# Fitting a minibinder to a charged protein surface

How does a small protein grip a surface made largely of charged and polar groups? This site on a DUF306 domain-containing protein from Gammaproteobacteria mixes arginines, glutamates and a lysine with small residues and a few hydrophobic ones. Water already serves such a surface well, so a binder must make up for the hydrogen bonds it displaces.

The target sequence: MTHKRHYFWLAATIGLLASAYLNAQGEDSSPLENTSWQLVEIKSSSGAVQRPGNPENYLLRFRLNGRAQITADCNEAGATWDHEGNSLRLTELVTTRKLCVAPSLFNFFIMHLQNTRQVELGTERLTLSAENRMAELIFEPYVFTPSF

The starting 63-residue minibinder: MLVILKRKYDDDGDEYYQLVVIGDDDPDDPSETEPMDYDEALRKLRTFRAAYDDPDTKFEIEL

Modelled complex:
């Protein structure tokens, strides 16, 4: 009888920890995960605005497990993304550096991605900004066509 | 596309490392990352591999 009570108590303890663990994992997922975005403008702190000729050349995809896939004009890049509240960082960024046909926003896009510190997620708009909101990258949703 | 971690040597004979990317659409126009030491190049290769986890992208190390 006493031995069965100890197993019961241990089983209940394990169940409680597993429940807390599962709940924490479910609540830790970011609303950015599995979203894809195309750049519509770069706004500098001076108020200057630059717009890509083709937004589909400037893509940011937030993949599972903190993985970011980036298209930057004629170049490809990868990074790790970390999102907590209004804070976003892209780290471990690696990019090719082929000279793209002018005019190109490649250098500005990569620089501002590396300097991103804050994020604002709307229903039809994503805004990434540097510390103190001095410069902004403004995106709209990208409709990804799956390849089979 | 093909992504290759390559060891290279500068004009002074000192070694450095780059990722070299060869696209399917322009195989004669490879692109390169900035020079790195080996540990950084390996970390960046893993980052690139994680970001481009699809069947059409291949990864190699050429030392």
């Amino acid at each position: 009888m006493t031995h069965k009570r100890h197993y019961f108590w241990l089983a209940a303890t394990i169940g409680l920890l597993a429940s807390a663990y599962l709940n924490a994992q479910g609540e830790d997922s970011s609303p950015l995960e599995n979203t894809s975005w195309q750049l519509v403008e770069i706004k500098s702190s001076s108020g200057a605005v630059q717009r890509p000729g083709n937004p589909e050349n400037y893509l940011l995809r937030f993949r599972l497990n903190g993985r970011a896939q980036i298209t930057a004009d004629c170049n490809e890049a990868g990074a790790t993304w970390d999102h907590e509240g209004n804070s976003l960082r892209l780290t471990e960024l690696v990019t090719t550096r082929k000279l793209c046909v002018a005019p190109s926003l490649f250098n500005f896009f990569i620089m501002h991605l590396q300097n991103t510190r804050q994020v604002e997620l709307g229903t039809e708009r994503l805004t990434l900004s540097a510390e103190n909101r001095m410069a902004e990258l403004i995106f709209e949703p990208y409709v990804f066509t799956p390849s089979f | 596309m093909l992504v290759i971690l390559k060891r290279k040597y500068d004009d002074d004979g000192d070694e450095y490392y780059q990722l070299v990317v060869i696209g399917d659409d322009d195989p004669d126009d490879p692109s390169e990352t900035e020079p790195m030491d080996y540990d950084e190049a390996l970390r960046k290769l893993r980052t690139f591999r994680a970001a481009y986890d699809d069947p059409d992208t291949k990864f190699e190390i050429e030392l």

Every structure and outcome here comes from a model's prediction, not from an experiment. Each round mutates the parent, the best design so far, which stays in place unless a variant beats it. All binder residues named here are numbered below 60, and all target residues above 60.

## Around the target's Val94–Lys98 loop

The binder's Glu32 shares a backbone hydrogen bond with target Arg97. Say we engineer Glu32→Tyr: gain, loss or no real change? No real change is predicted, so glutamate stays. A backbone bond needs no particular side chain, which may explain the tie, although the variant's placement is uncertain.

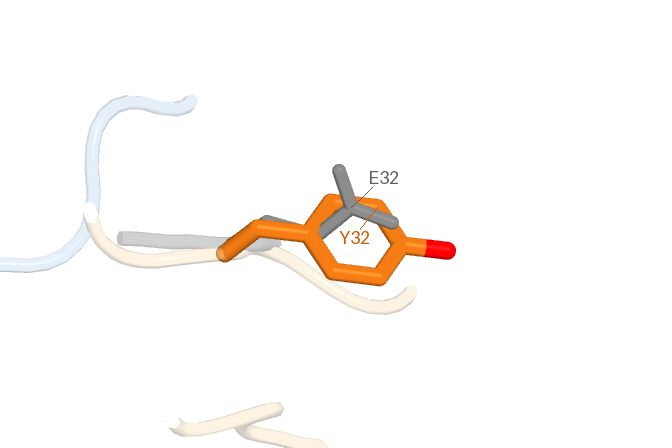
Glu32→Tyr, with the old side chain gray and the new one orange; target residues, blue in these close-ups, are too distant to appear here. These views use one predicted model apiece and draw its polar contacts as dashes; only those that persist from model to model count as bonds in the text.

Phe48, on the binder's helix, rests against Glu76 and Val94. Would Phe48→Tyr improve on the parent? No, it is a predicted setback. No reliable complex emerges, but the added hydroxyl may be awkward to bury.

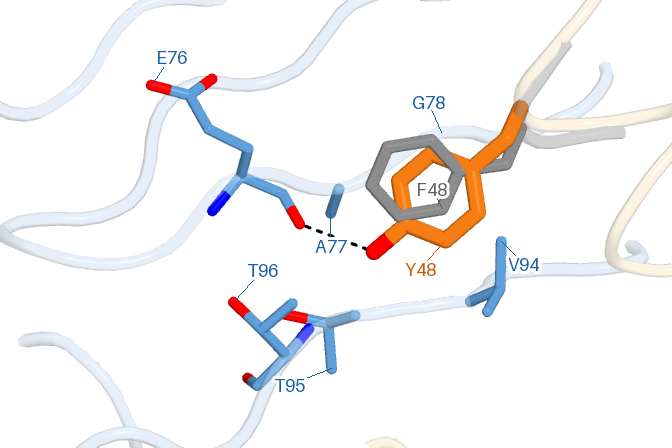
Phe48→Tyr near target Glu76, Ala77 and Val94.

Leu19, in the binder's second strand, only grazes Val94. How would Leu19→Phe change the interaction? It is expected to weaken it. The variant's position is unclear, and so faint an original contact does not explain the loss.

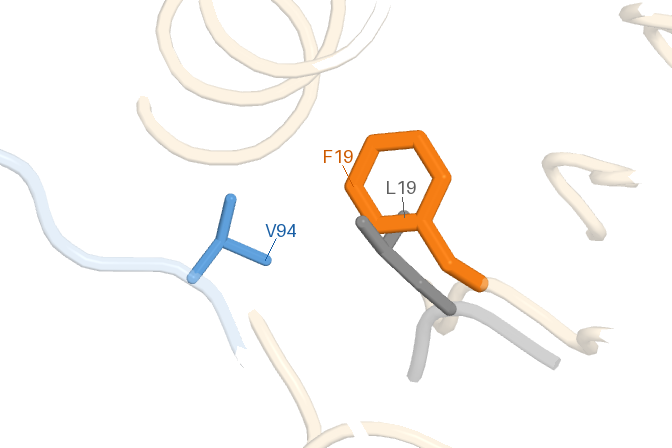
Leu19→Phe beside target Val94.

The binder's loop residue Ser31 lies against Thr96 and Lys98. Would Ser31→Ala make the binder better? Probably, yes: it is predicted to be far better and becomes the parent. Alanine keeps both contacts, suggesting that serine's hydroxyl gives up water here for little in return.

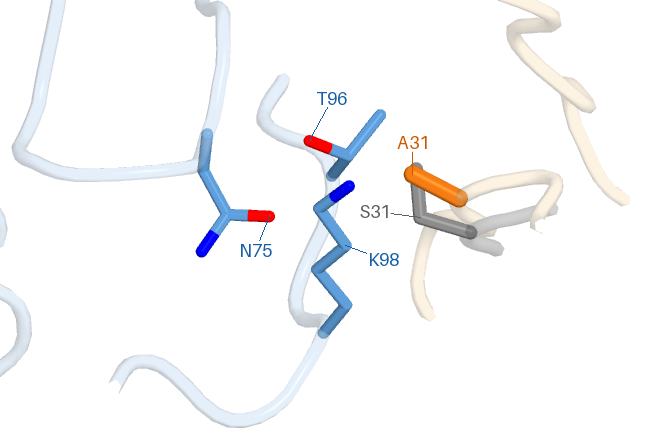
Ser31→Ala among target Asn75, Thr96 and Lys98.

## The helix end and the binder's loops

Binder Val21 touches Thr96, while the backbone of Ala51 hydrogen-bonds to Arg63. Do Val21→Leu and Ala51→Ile together make a weaker binder? Yes, far weaker in the prediction, with no dependable placement. Either larger side chain could crowd the interface, and the pair leaves open which matters.

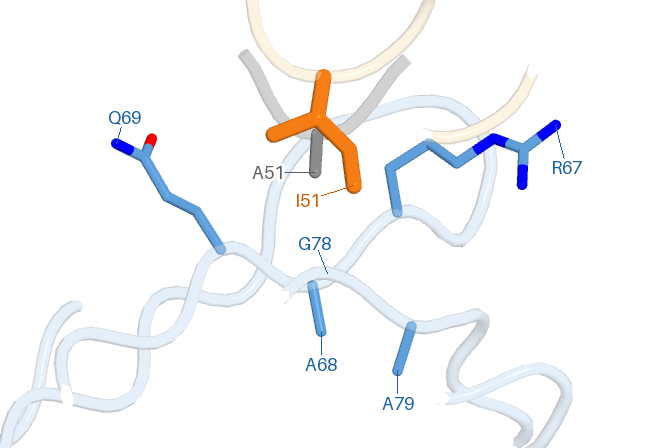
Ala51→Ile near target Arg67, Gln69, Gly78 and Ala79.

Just past the helix, Tyr52 leans on Gln69 and Ala77 and hydrogen-bonds to Glu76 and the backbones of Ile70 and Ala77. Binder Asp56 merely brushes Ser147. Do Tyr52→Asn and Asp56→Phe bring a gain, a loss or neither? A large predicted loss. The new contacts are unresolved. Asparagine may be too short to reach tyrosine's partners, though the second mutation could contribute.

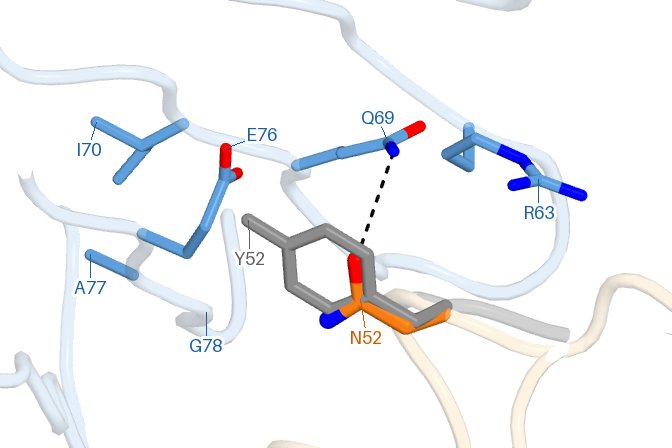
Tyr52→Asn near target Gln69, Ile70, Glu76 and Ala77.

Binder Asp29 forms a salt bridge with Lys98. Would trading the parent for Asp29→Gly be an improvement? No, the model sees a severe setback and cannot settle on a complex. Glycine removes the charge and may also loosen the loop.

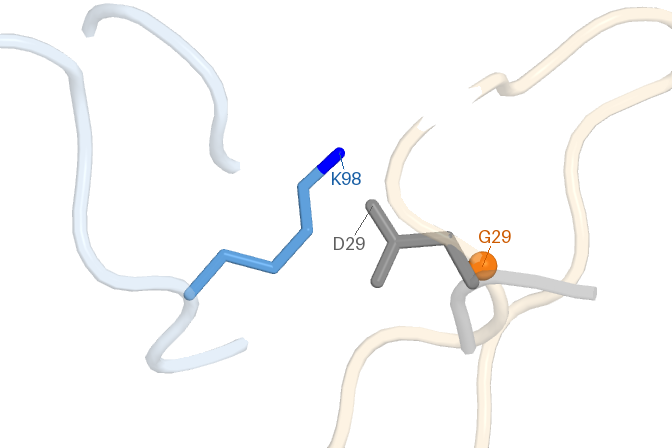
Asp29→Gly beside target Lys98.

Back at Tyr52, with its hydrogen bonds to Ile70, Glu76 and Ala77, what would Tyr52→Ala alone do to the interaction? It would weaken it greatly, by prediction. The bound arrangement is uncertain, but a methyl group probably cannot replace the ring's packing or polar contacts.

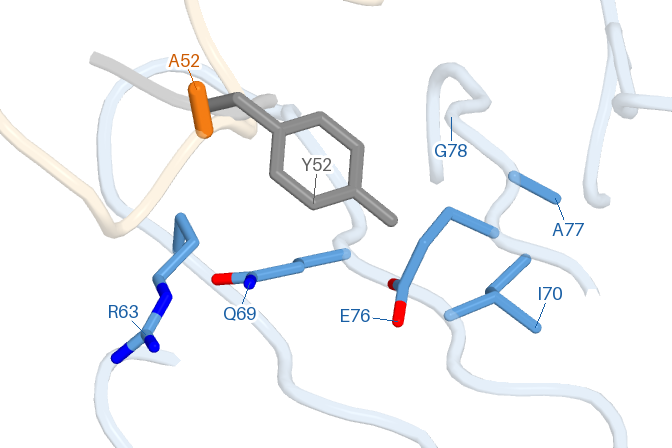
Tyr52→Ala near target Gln69, Ile70, Glu76 and Ala77.

## Opposite the target's Glu92 and Lys98

Helix residue Lys44 lies along Glu92 and Val94, pairs with the charge of Glu92 and hydrogen-bonds to the Leu93 backbone. Would Lys44→Met help? Probably not; the computed result is worse. Methionine keeps only Val94, which binder Thr47 stops touching. New contacts from Met1, Asp29 and Thr33 apparently cannot make up for the lost amine.

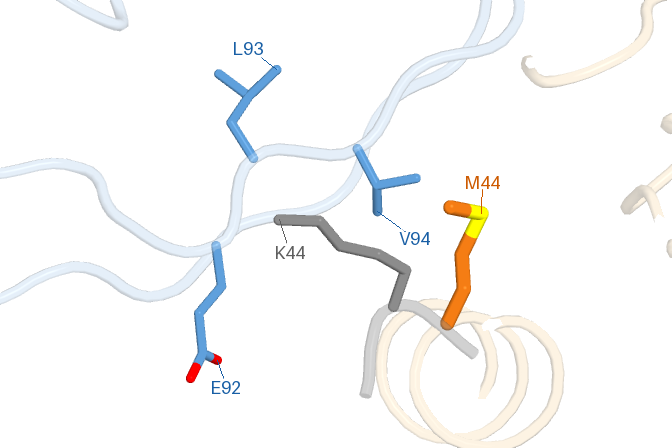
Lys44→Met facing target Glu92, Leu93 and Val94.

Ala31 sits against Thr96 and Lys98, next to Glu32 and its backbone bond to Arg97. Do Ala31→Gln and Glu32→Ala weaken the binder? Yes, sharply, according to the model, which finds no convincing fit. Since position 32 tolerates tyrosine, glutamine's bulk is a plausible cause, but neither mutation is tested alone.

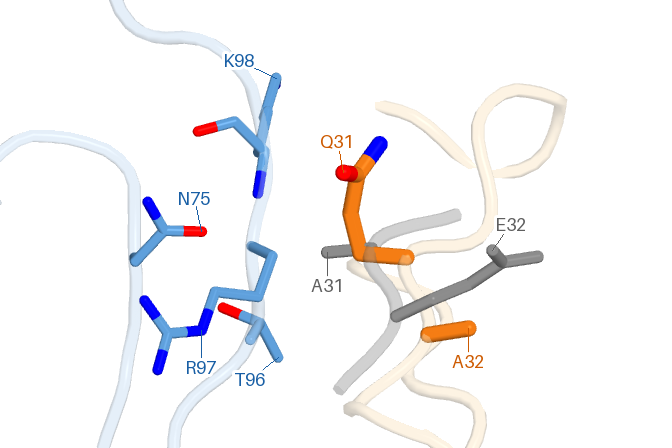
Ala31→Gln and Glu32→Ala near target Thr96, Arg97 and Lys98.

Suppose we introduce Asp29→Thr at the salt bridge to Lys98. Does binding rise, fall or hold? It is predicted to fall. Threonine only skims Lys98. Taken with the glycine result, this suggests that the negative charge is what matters.

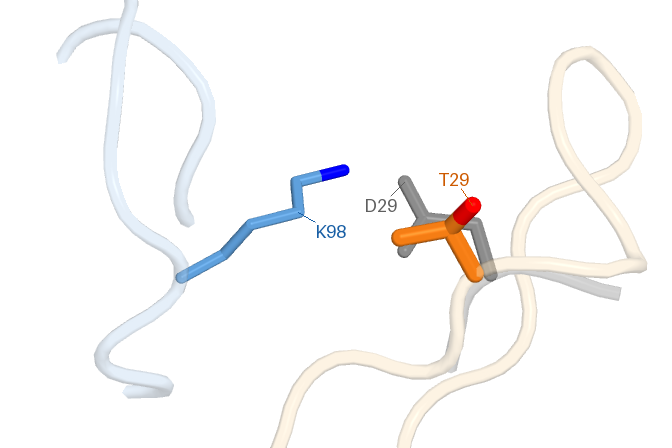
Asp29→Thr beside target Lys98.

## Across the target's strands and neighboring loop

Tyr52 still contacts Gln69, Ile70, Glu76 and Ala77. Would the Tyr52→His variant improve on the parent? Yes, it is a predicted improvement and is carried forward. Histidine nestles against Gln69 and Glu76 and keeps the hydrogen bond to the Ala77 backbone, while binder Phe48 gains contact with Ala77. Two hydrogen bonds disappear, so a compact polar ring may simply fit better, retaining a flat face that asparagine and alanine cannot match.

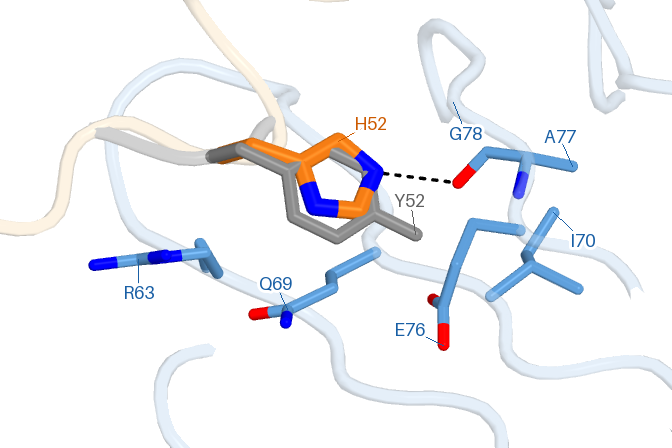
Tyr52→His among target Gln69, Glu76 and Ala77.

Binder Gly23 has no lasting target contact, and Ala50 touches Arg67. How would Gly23→Lys with Ala50→Phe affect binding? The pair is predicted to strengthen it, and both join the parent. Lys23 forms a salt bridge with Glu76. Phe50 lies against Arg67 and adds a backbone hydrogen bond to it, although Ala51 loses its bond to Arg63. Charge pairing and a ring beside arginine are both favorable chemistry, so either could be responsible.

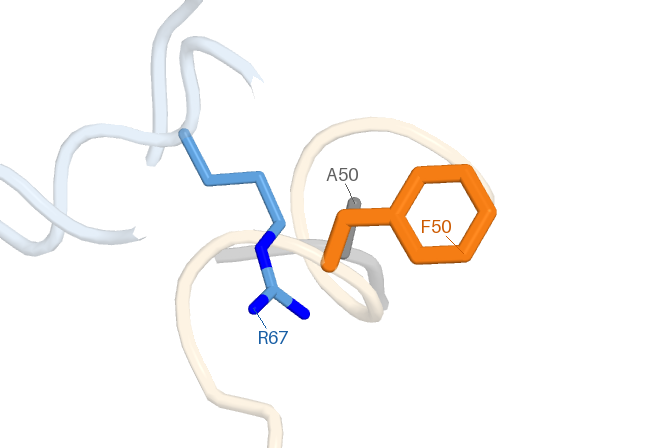
Ala50→Phe beside target Arg67.

Ala31 remains tucked against Thr96 and Lys98. Would Ala31→Tyr make a better binder? Probably not; it looks far worse in the model, with no trustworthy docking. Alanine beats both serine and tyrosine, which points to a tight space suited to a methyl group.

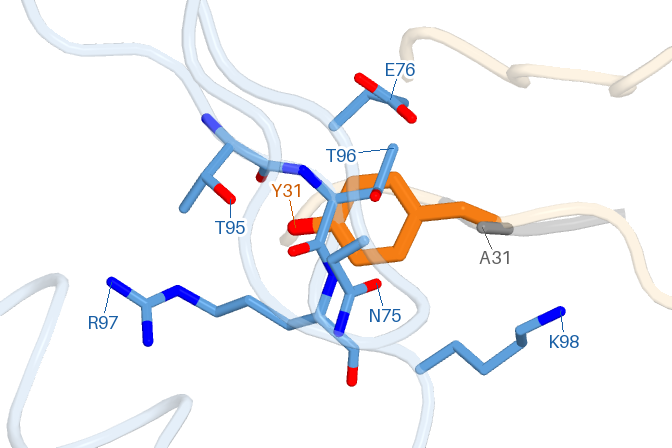
Ala31→Tyr overlaid on the parent's pose, near target Asn75, Thr96 and Lys98.

Binder Ala51 now sits against Gly78. Does Ala51→Phe weaken binding? Yes, the predicted drop is large. The new geometry is uncertain, but the helix probably passes too close to the target strand for a ring, as it may for the earlier isoleucine.

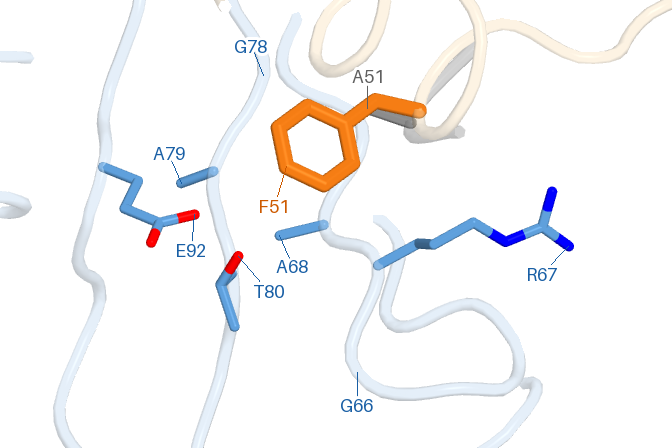
Ala51→Phe near target Arg67, Gly78 and Ala79.

## The periphery and the helix face

Asp14, in the binder's second strand, has no steady partner on the target. Say we make Asp14→Asn: gain, loss or no difference? A predicted gain, giving a new parent. Asn14 also lacks a steady partner. Elsewhere, Phe50 gains a backbone hydrogen bond to Asn65, and binder Arg46 comes near the like-charged Arg67. These indirect shifts do not clearly explain the gain.

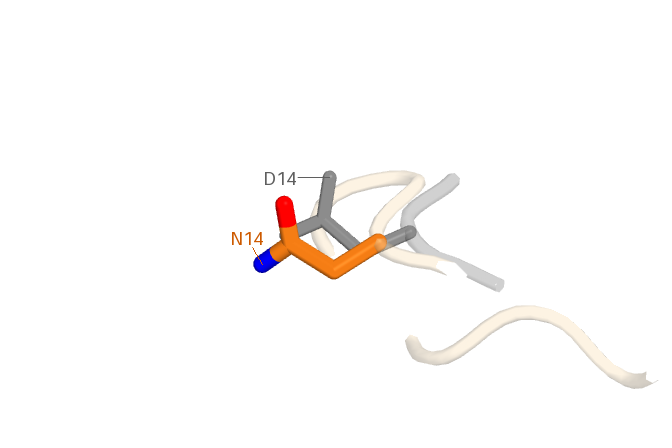
Asp14→Asn, with no target residue near enough to draw.

In this parent, Lys44 lies against Glu92, Leu93 and Val94, while Phe48 covers Glu76, Ala77 and Val94. Would Lys44→Glu with Phe48→Trp be a step forward? No, a major setback is predicted. Trp48 adds Gly78 and Met1 reaches Glu76, but Glu44 keeps only Val94, and the Thr47–Ala79 and Phe50–Asn65 contacts vanish. Repulsion from Glu92, tryptophan's bulk or both may displace the helix.

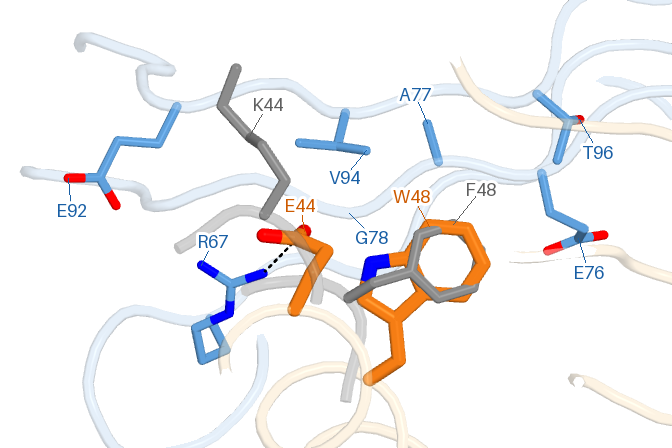
Lys44→Glu and Phe48→Trp facing target Glu76, Gly78, Glu92 and Val94.

Binder Thr47 meets Ala79 and Val94. How would Thr47→Tyr alter the interaction? It is expected to weaken it greatly. Tyrosine touches Glu92 instead, Lys44 loses that partner, and Phe50 loses its bond to Asn65. The ring is probably too large for threonine's seat.

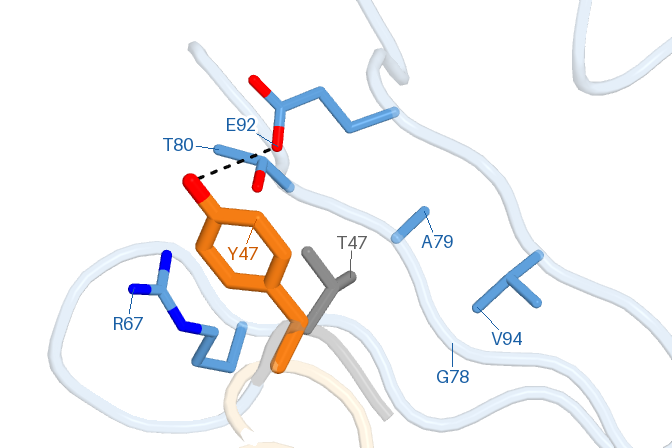
Thr47→Tyr near target Ala79, Glu92 and Val94.

## The whole interface

The best design carries Asp14→Asn, Gly23→Lys, Ser31→Ala, Ala50→Phe and Tyr52→His. It is predicted to be far better than the start, with a confidently modelled interface.

Its sequence: MLVILKRKYDDDGNEYYQLVVIKDDDPDDPAETEPMDYDEALRKLRTFRFAHDDPDTKFEIEL

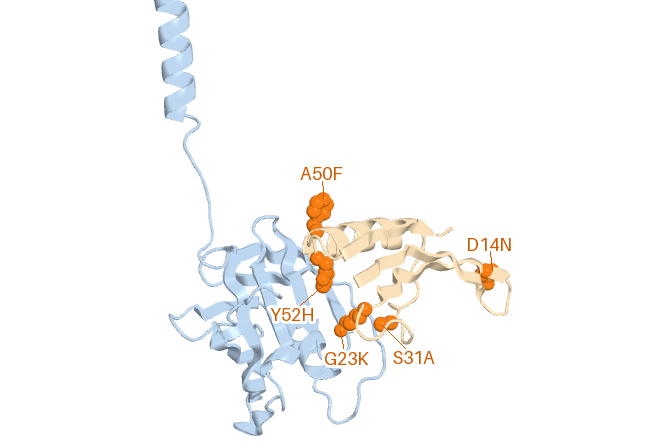
The final complex, with the target pale blue, the binder pale orange and the mutated side chains as orange spheres.

The predictions favor a binder that holds this target in two places. One is the loop facing target Thr96, Arg97 and Lys98, where they favor a negative charge at binder position 29 and a small nonpolar side chain at 31. Position 32 bonds through its backbone and seems more forgiving.

The other is the helix and the loop after it. Here they favor lysine at 44 opposite Glu92, compact residues at 47 and 51, phenylalanine at 48 and a polar ring at 52, with histidine the best of those tried. Lysine at 23 and phenylalanine at 50, facing Glu76 and Arg67, are supported as a pair. Binder Asp54 also forms salt bridges with target Arg61 and Arg63, though no round tests it, and the benefit of Asn14 remains unexplained.

The changes to avoid, by these predictions, are removing the charges at 29 and 44, losing the ring at 52, and adding bulk at 31, 47 or 51, where the two proteins already appear to fit closely.